# Mutating a minibinder against Campylobacter UPF0237 protein B9N61_06780

The target was the UPF0237 protein B9N61_06780 from Campylobacter.

Target sequence: MKAIVTVVGKDRVGIVAGVSAKLSELGLNIDDISQTILDEFFTMMAVVSSDENKDFTALRAELNELGESLKVKINIQSSAIFDAMHTI

Starting minibinder: SLQMLRTLIRKADIRVNKGLVNKRQATVFYFVFGAMMQNVLEEAGNYPEEDVREVRREYREISRKLMRIINQ

Predicted structure:
Amino acid sequence: MKAIVTVVGKDRVGIVAGVSAKLSELGLNIDDISQTILDEFFTMMAVVSSDENKDFTALRAELNELGESLKVKINIQSSAIFDAMHTI
Amino acid sequence: SLQMLRTLIRKADIRVNKGLVNKRQATVFYFVFGAMMQNVLEEAGNYPEEDVREVRREYREISRKLMRIINQ
Repeated sequence: MKAIVTVVGKDRVGIVAGVSAKLSELGLNIDDISQTILDEFFTMMAVVSSDENKDFTALRAELNELGESLKVKINIQSSAIFDAMHTI
Repeated sequence: SLQMLRTLIRKADIRVNKGLVNKRQATVFYFVFGAMMQNVLEEAGNYPEEDVREVRREYREISRKLMRIINQ
């Protein structure tokens, strides 16, 4: 299983630490992580993987709850994000 | 909000067009914006119709920018 995690919101202390800890707790390896600051906004993209297939609905619920706590928007999407972008 | 999305796209495009960010940074920006726009389109009923049309246009443009970056 491979997926892409995206994070966006106002930059604040603890975003990377919180997201990384949650991904580990969910059994997801971080294969690649890139973050950058755009003025006062934090943006991040992480490629994550697992040897197990995971329920994306459950993963989204966990990450949405974390995002509310960190005051950022967190998304997890399969490698089909490019296909979805083309379909619209 | 869509105002935040518009602001972020404008800021990112300026940096990309001026050569102030590398390929990896540009990829992060446009992936993140794509995810935000996909959320809007999946919940289109919660937004004015004109905002949804704008997001569809921007989503297509972001897709083209990402494909150009990836194919370099």

All structures and binding outcomes were computed rather than measured.

## Design 1: R53K

With R53K, the binder's affinity was predicted to hold roughly steady. Neither arginine nor lysine at this helix 3 position made lasting contact with the target, and the swap preserved the charge. The starting sequence remained the parent, the best design so far.

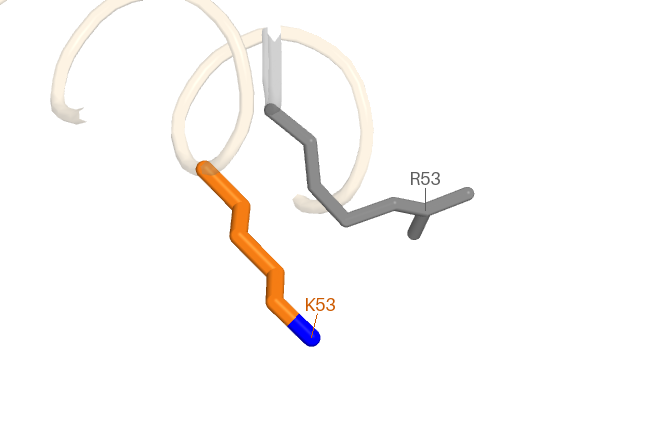
The R53K site, with the old side chain gray and the new one orange; target residues, blue in close-ups, were too distant to draw. Only one of the repeated predictions is pictured each time, with dashes for its possible hydrogen bonds; the description keeps to bonds found in a majority of the models.

## Design 2: Y59M

The Y59M variant was expected to bind about as well as the parent and was not kept. Tyr59, on binder helix 3, only grazed target Ile81, so little seemed lost when methionine found no stable partner.

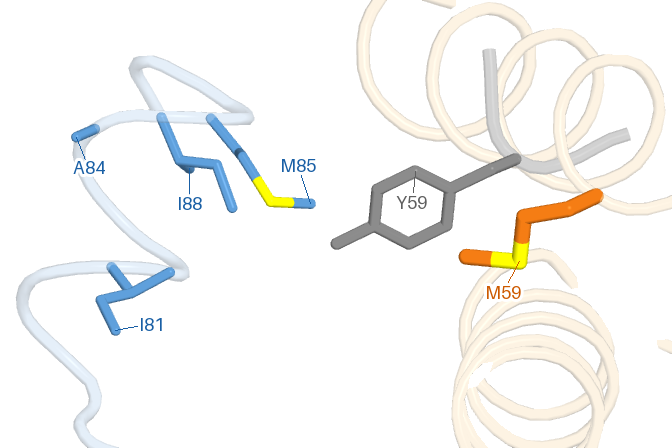
Y59M with target Ile81, Ala84, Met85 and Ile88.

## Design 3: A35L

For A35L, predicted affinity declined sharply, and the mutation was dropped. Ala35, on binder helix 2, had rested against Thr6 and Asn75 in the target's strands. The leucine variant could not be placed reliably on the target, so its contacts were unknown. The larger side chain probably did not fit between helix and sheet.

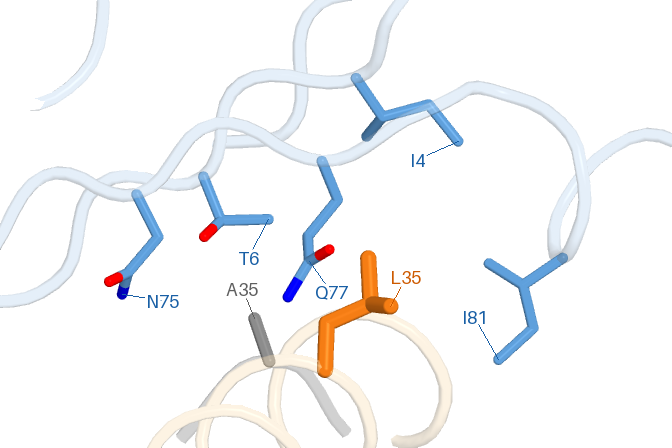
A35L with target Ile4, Thr6, Asn75, Gln77 and Ile81.

## Design 4: V28Y

Against the parent, V28Y lost on predicted binding and was discarded. Val28, on binder helix 2, lay against target Ser34, Thr43, Met44 and Met45. Tyrosine kept these partners, reached Gln35 and Thr36, and hydrogen bonded to Thr43 and the backbone of Met44. However, binder Lys11 and Arg15 both left target Leu38, and Arg15 lost its salt bridge to target Asp39. The bulky ring may have gained its contacts at the expense of helix 1.

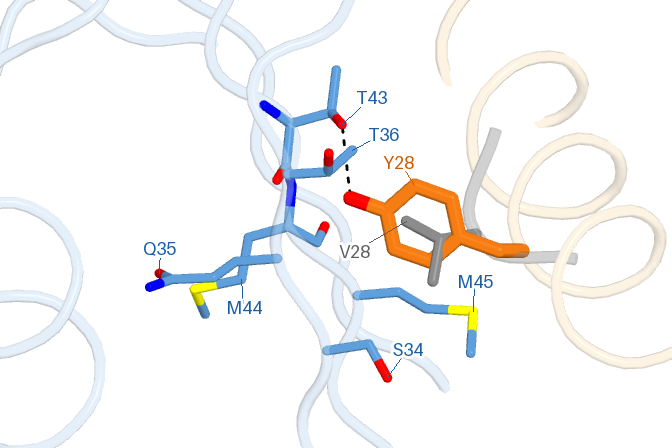
V28Y with target Ser34 to Thr36 and Thr43 to Met45.

## Design 5: R60K

As for R60K, computed binding was essentially unaffected, and the parent stood. Neither positive side chain engaged the target consistently from this site on helix 3.

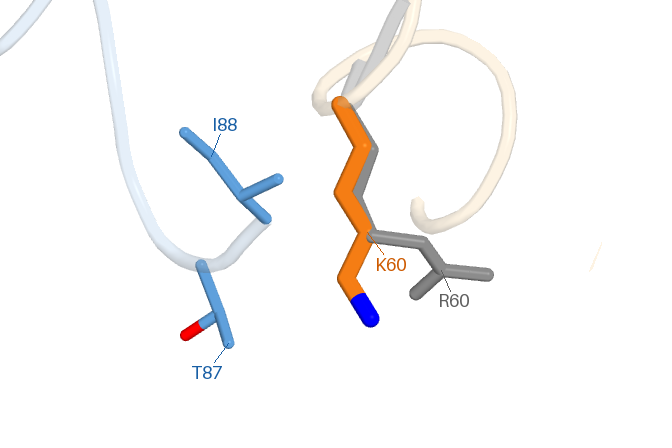
R60K with target Thr87 and Ile88.

## Design 6: L8K

Given L8K, the model expected diminished binding, and leucine stayed. Leu8, on binder helix 1, met target Phe41. Lysine touched both Phe41 and target Leu38, while binder Lys11 lost its hold on Leu38. Placing a charge against two nonpolar side chains probably cost more in lost hydration than the added contact repaid.

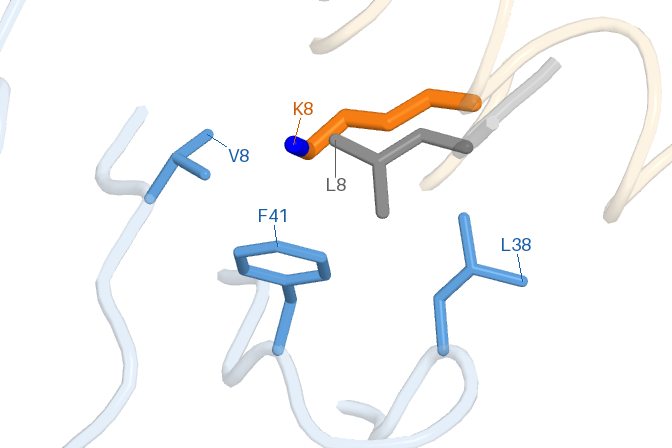
L8K with target Val8, Leu38 and Phe41.

## Design 7: T27V

When the binder carried T27V, its predicted affinity hardly moved, and the mutation was not adopted. Threonine and valine are similar in shape, and each only brushed target Met45 from helix 2. A new contact between binder Phe31 and target Thr6 brought no evident benefit.

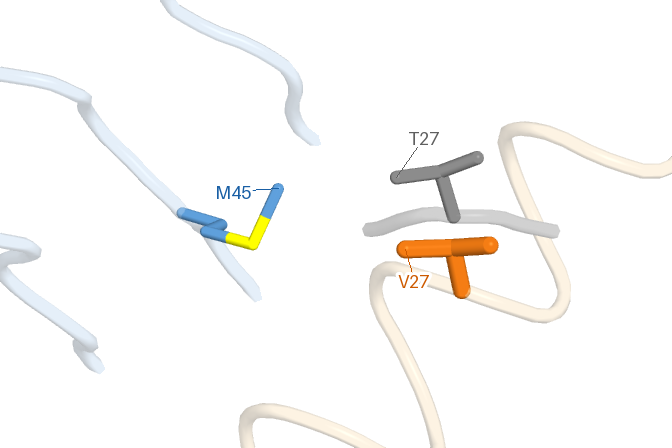
T27V with target Met45.

## Design 8: Y59K

The Y59K variant was modelled to bind much like the parent, which was retained. A glancing contact with target Ile81 gave way to an equally faint one with Met85. In this parent, binder position 59 appeared peripheral enough to accept a charge.

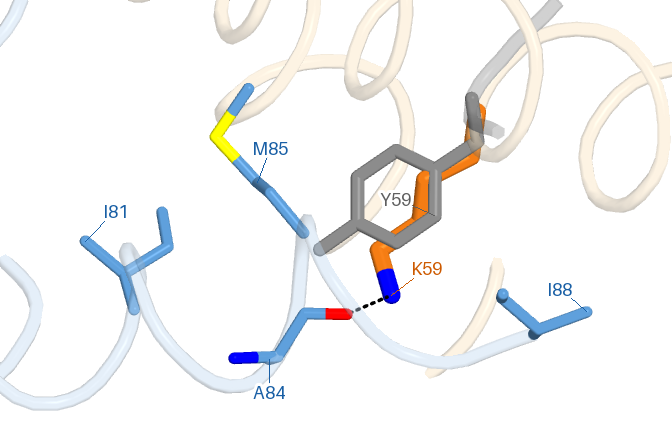
Y59K with target Ile81, Ala84, Met85 and Ile88.

## Design 9: K11H

For K11H, computed affinity declined, so lysine stayed. Lys11, on binder helix 1, lay along target Leu38 and Asp39 and formed a salt bridge with the latter. Histidine touched both but offered a hydrogen bond in place of the bridge. Shorter and mostly uncharged at neutral pH, it was probably a poorer match for this acidic loop.

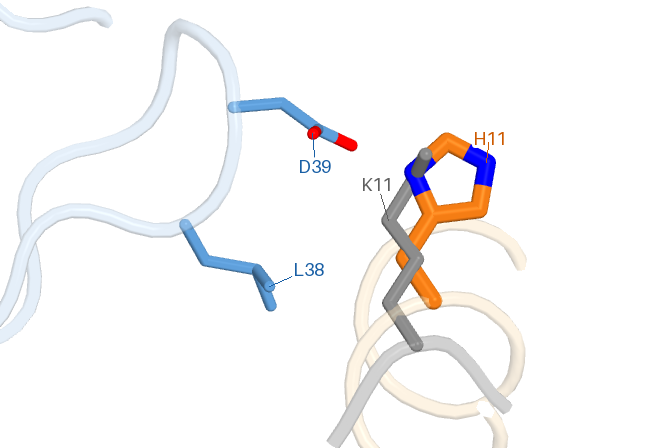
K11H with target Leu38 and Asp39.

## Design 10: R15K

Against the parent, R15K won on predicted binding by a wide margin and became the new parent. Like arginine, lysine at this helix 1 position contacted target Leu38 and formed a salt bridge with Asp39.

The differences lay on binder helix 2. Gln25 gained a hydrogen bond to target Thr36, Val28 also reached Thr36, and Phe29 met target Ile37. Meanwhile, binder Val28, Val32 and Ala35 parted from target Met44, Val8 and Thr6, respectively. The slimmer lysine may have let the helices settle differently, but these exchanges did not clearly explain so large a gain.

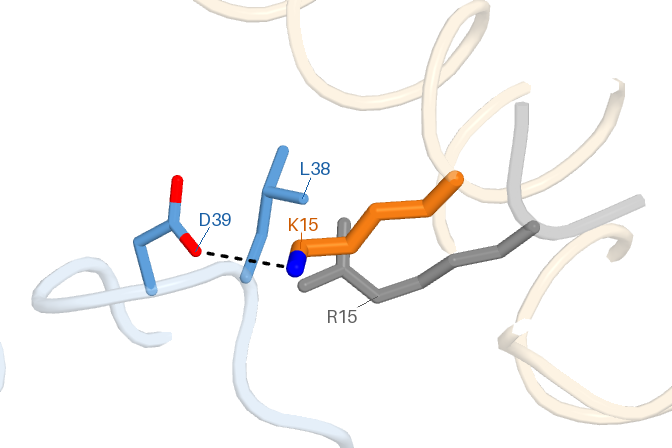
R15K with target Leu38 and Asp39.

## Design 11: F29L

In the case of F29L, modelled binding improved, and the mutation joined R15K in the parent. Phe29, on binder helix 2, had covered target Thr36, Ile37 and Leu38. Leucine sat against Thr36 and Thr43 instead, and the binder shifted on the target.

Binder Lys11 gained contacts with target Asp39 and Phe41 and a salt bridge to Glu40, although the Lys15 salt bridge and the Gln25 hydrogen bond were among the binder's losses. The smaller hydrophobic side chain may have allowed a better fit against the acidic loop.

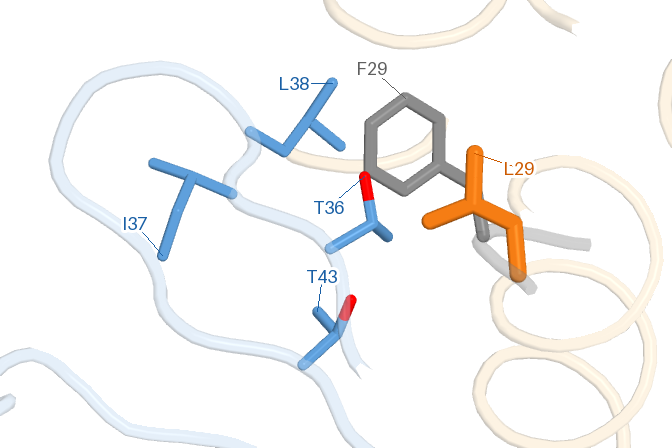
F29L with target Thr36, Ile37, Leu38 and Thr43.

## Design 12: Q38L

Given Q38L, the model expected improved binding, and the mutation was carried forward with R15K and F29L. Gln38, on binder helix 2, had only skimmed target Gln77, Met85 and His86. Leucine nestled against Gln77, Ile81 and Met85, a largely nonpolar patch that probably suited it better than it did an amide. Binder Tyr59 also settled onto target Met85, and binder Lys15 regained its salt bridge, while binder Met4 left target Phe41.

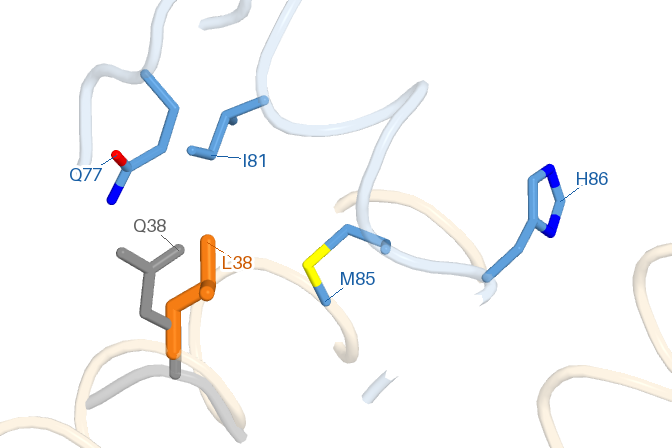
Q38L with target Gln77, Ile81, Met85 and His86.

## Design 13: R60K

With R60K in this parent, affinity was predicted to stay about level, and arginine remained. Binder Arg60 now donated a hydrogen bond to the backbone of target Ile88, and lysine did the same, apparently just as well.

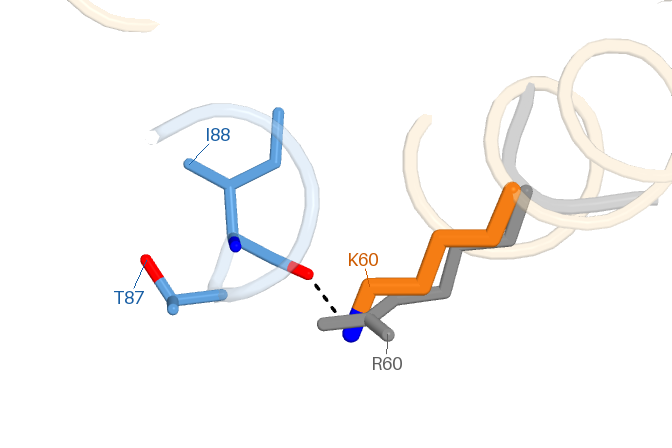
R60K with target Thr87 and Ile88.

## Design 14: Y59L

The Y59L variant was predicted to bind worse and was set aside. Binder Tyr59 now rested on target Met85 and Ile88, whereas the shorter leucine held neither. Binder Lys15 also lost its salt bridge, and Leu29 its contact with target Thr43. Methionine and lysine had been tolerated here earlier, perhaps because tyrosine then had little packing to lose.

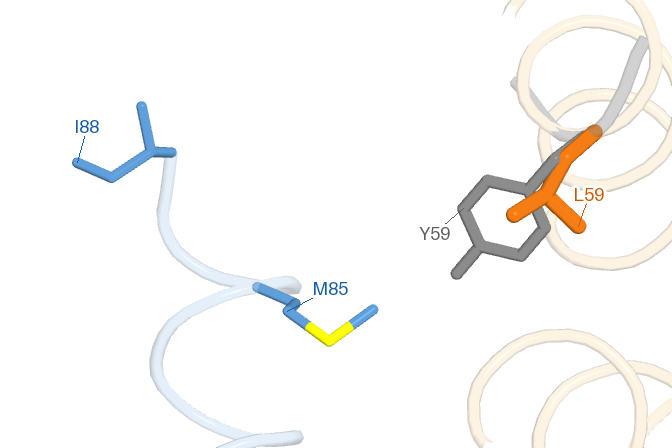
Y59L with target Met85 and Ile88.

## Design 15: N39D

For N39D, predicted affinity held about steady, leaving the parent unchanged. Aspartate, close to asparagine in shape, preserved the hydrogen bond from helix 2 to target Asn75. The salt bridge from binder Lys15 to target Asp39 disappeared without clear cost, suggesting that it was dispensable.

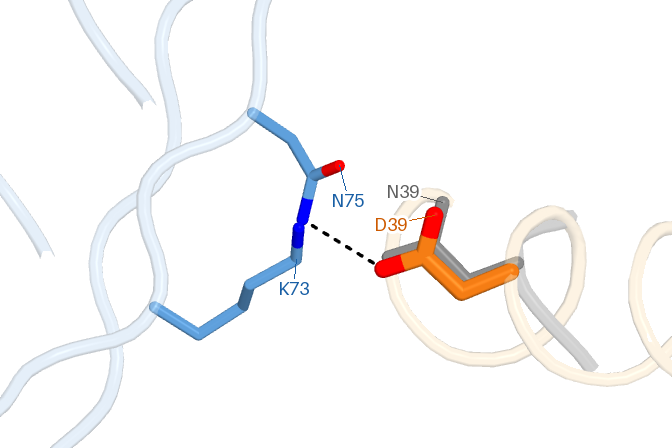
N39D with target Lys73 and Asn75.

## Design 16: V32F

Against the parent, V32F lost heavily on computed binding and was rejected. Val32, on binder helix 2, sat against target Thr6 and Thr43. Phenylalanine kept Thr43 but traded Thr6 for Val8. Binder Lys11, Leu29 and Met36 lost touch with target Phe41, Thr43 and Val8, respectively, suggesting that the ring wedged its neighbours away from the sheet.

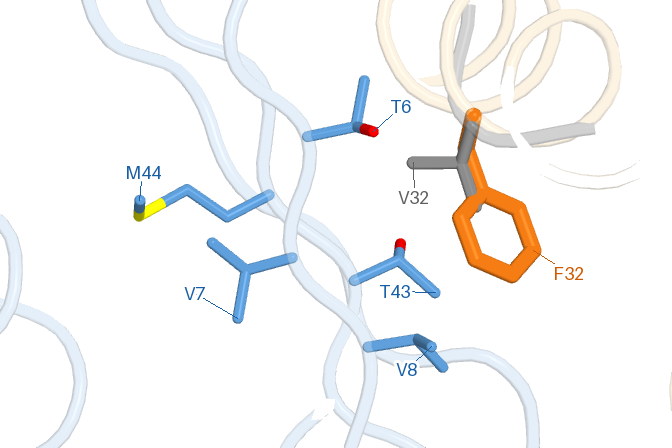
V32F with target Thr6, Val7, Val8, Thr43 and Met44.

## The final design: R15K, F29L and Q38L

The best design combined R15K, F29L and Q38L. It was predicted to bind far better than the starting minibinder, and its interface was modelled with confidence.

Final sequence: SLQMLRTLIRKADIKVNKGLVNKRQATVLYFVFGAMMLNVLEEAGNYPEEDVREVRREYREISRKLMRIINQ

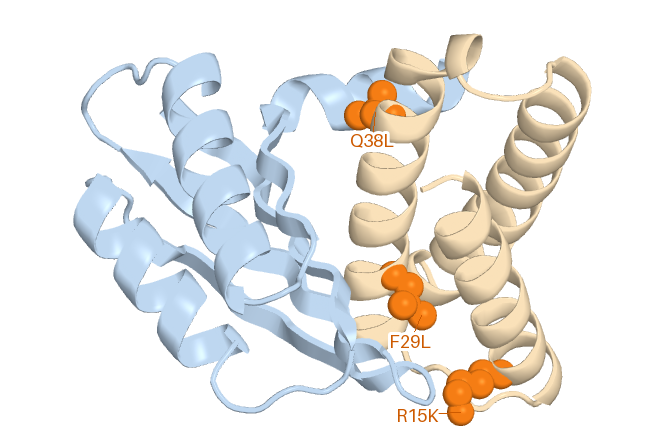
The final complex, with the target pale blue, the binder pale orange and the mutated side chains as orange spheres.

## What the predictions favored

The predictions favored a binder whose helix 2 lay against the target's strands through compact nonpolar side chains at Val28, Val32 and Ala35. Bulk was best avoided there: each enlargement tried lowered predicted binding, severely at 32 and 35. Leucine was preferred to phenylalanine at binder position 29, and to glutamine at 38, opposite target Ile81 and Met85. Binder Phe31 and Met36 added hydrophobic contacts but were never varied, while either asparagine or aspartate at 39 supplied a hydrogen bond to target Asn75.

On binder helix 1, the predictions favored nonpolar leucine over lysine at position 8, beside target Leu38 and Phe41. Near the target's acidic Asp39 and Glu40, lysine did better than histidine at 11 and far better than arginine at 15. On helix 3, arginine and lysine were interchangeable at 53 and 60, but once Tyr59 had engaged target Met85 and Ile88, the predictions favored keeping its aromatic ring over shortening it to leucine.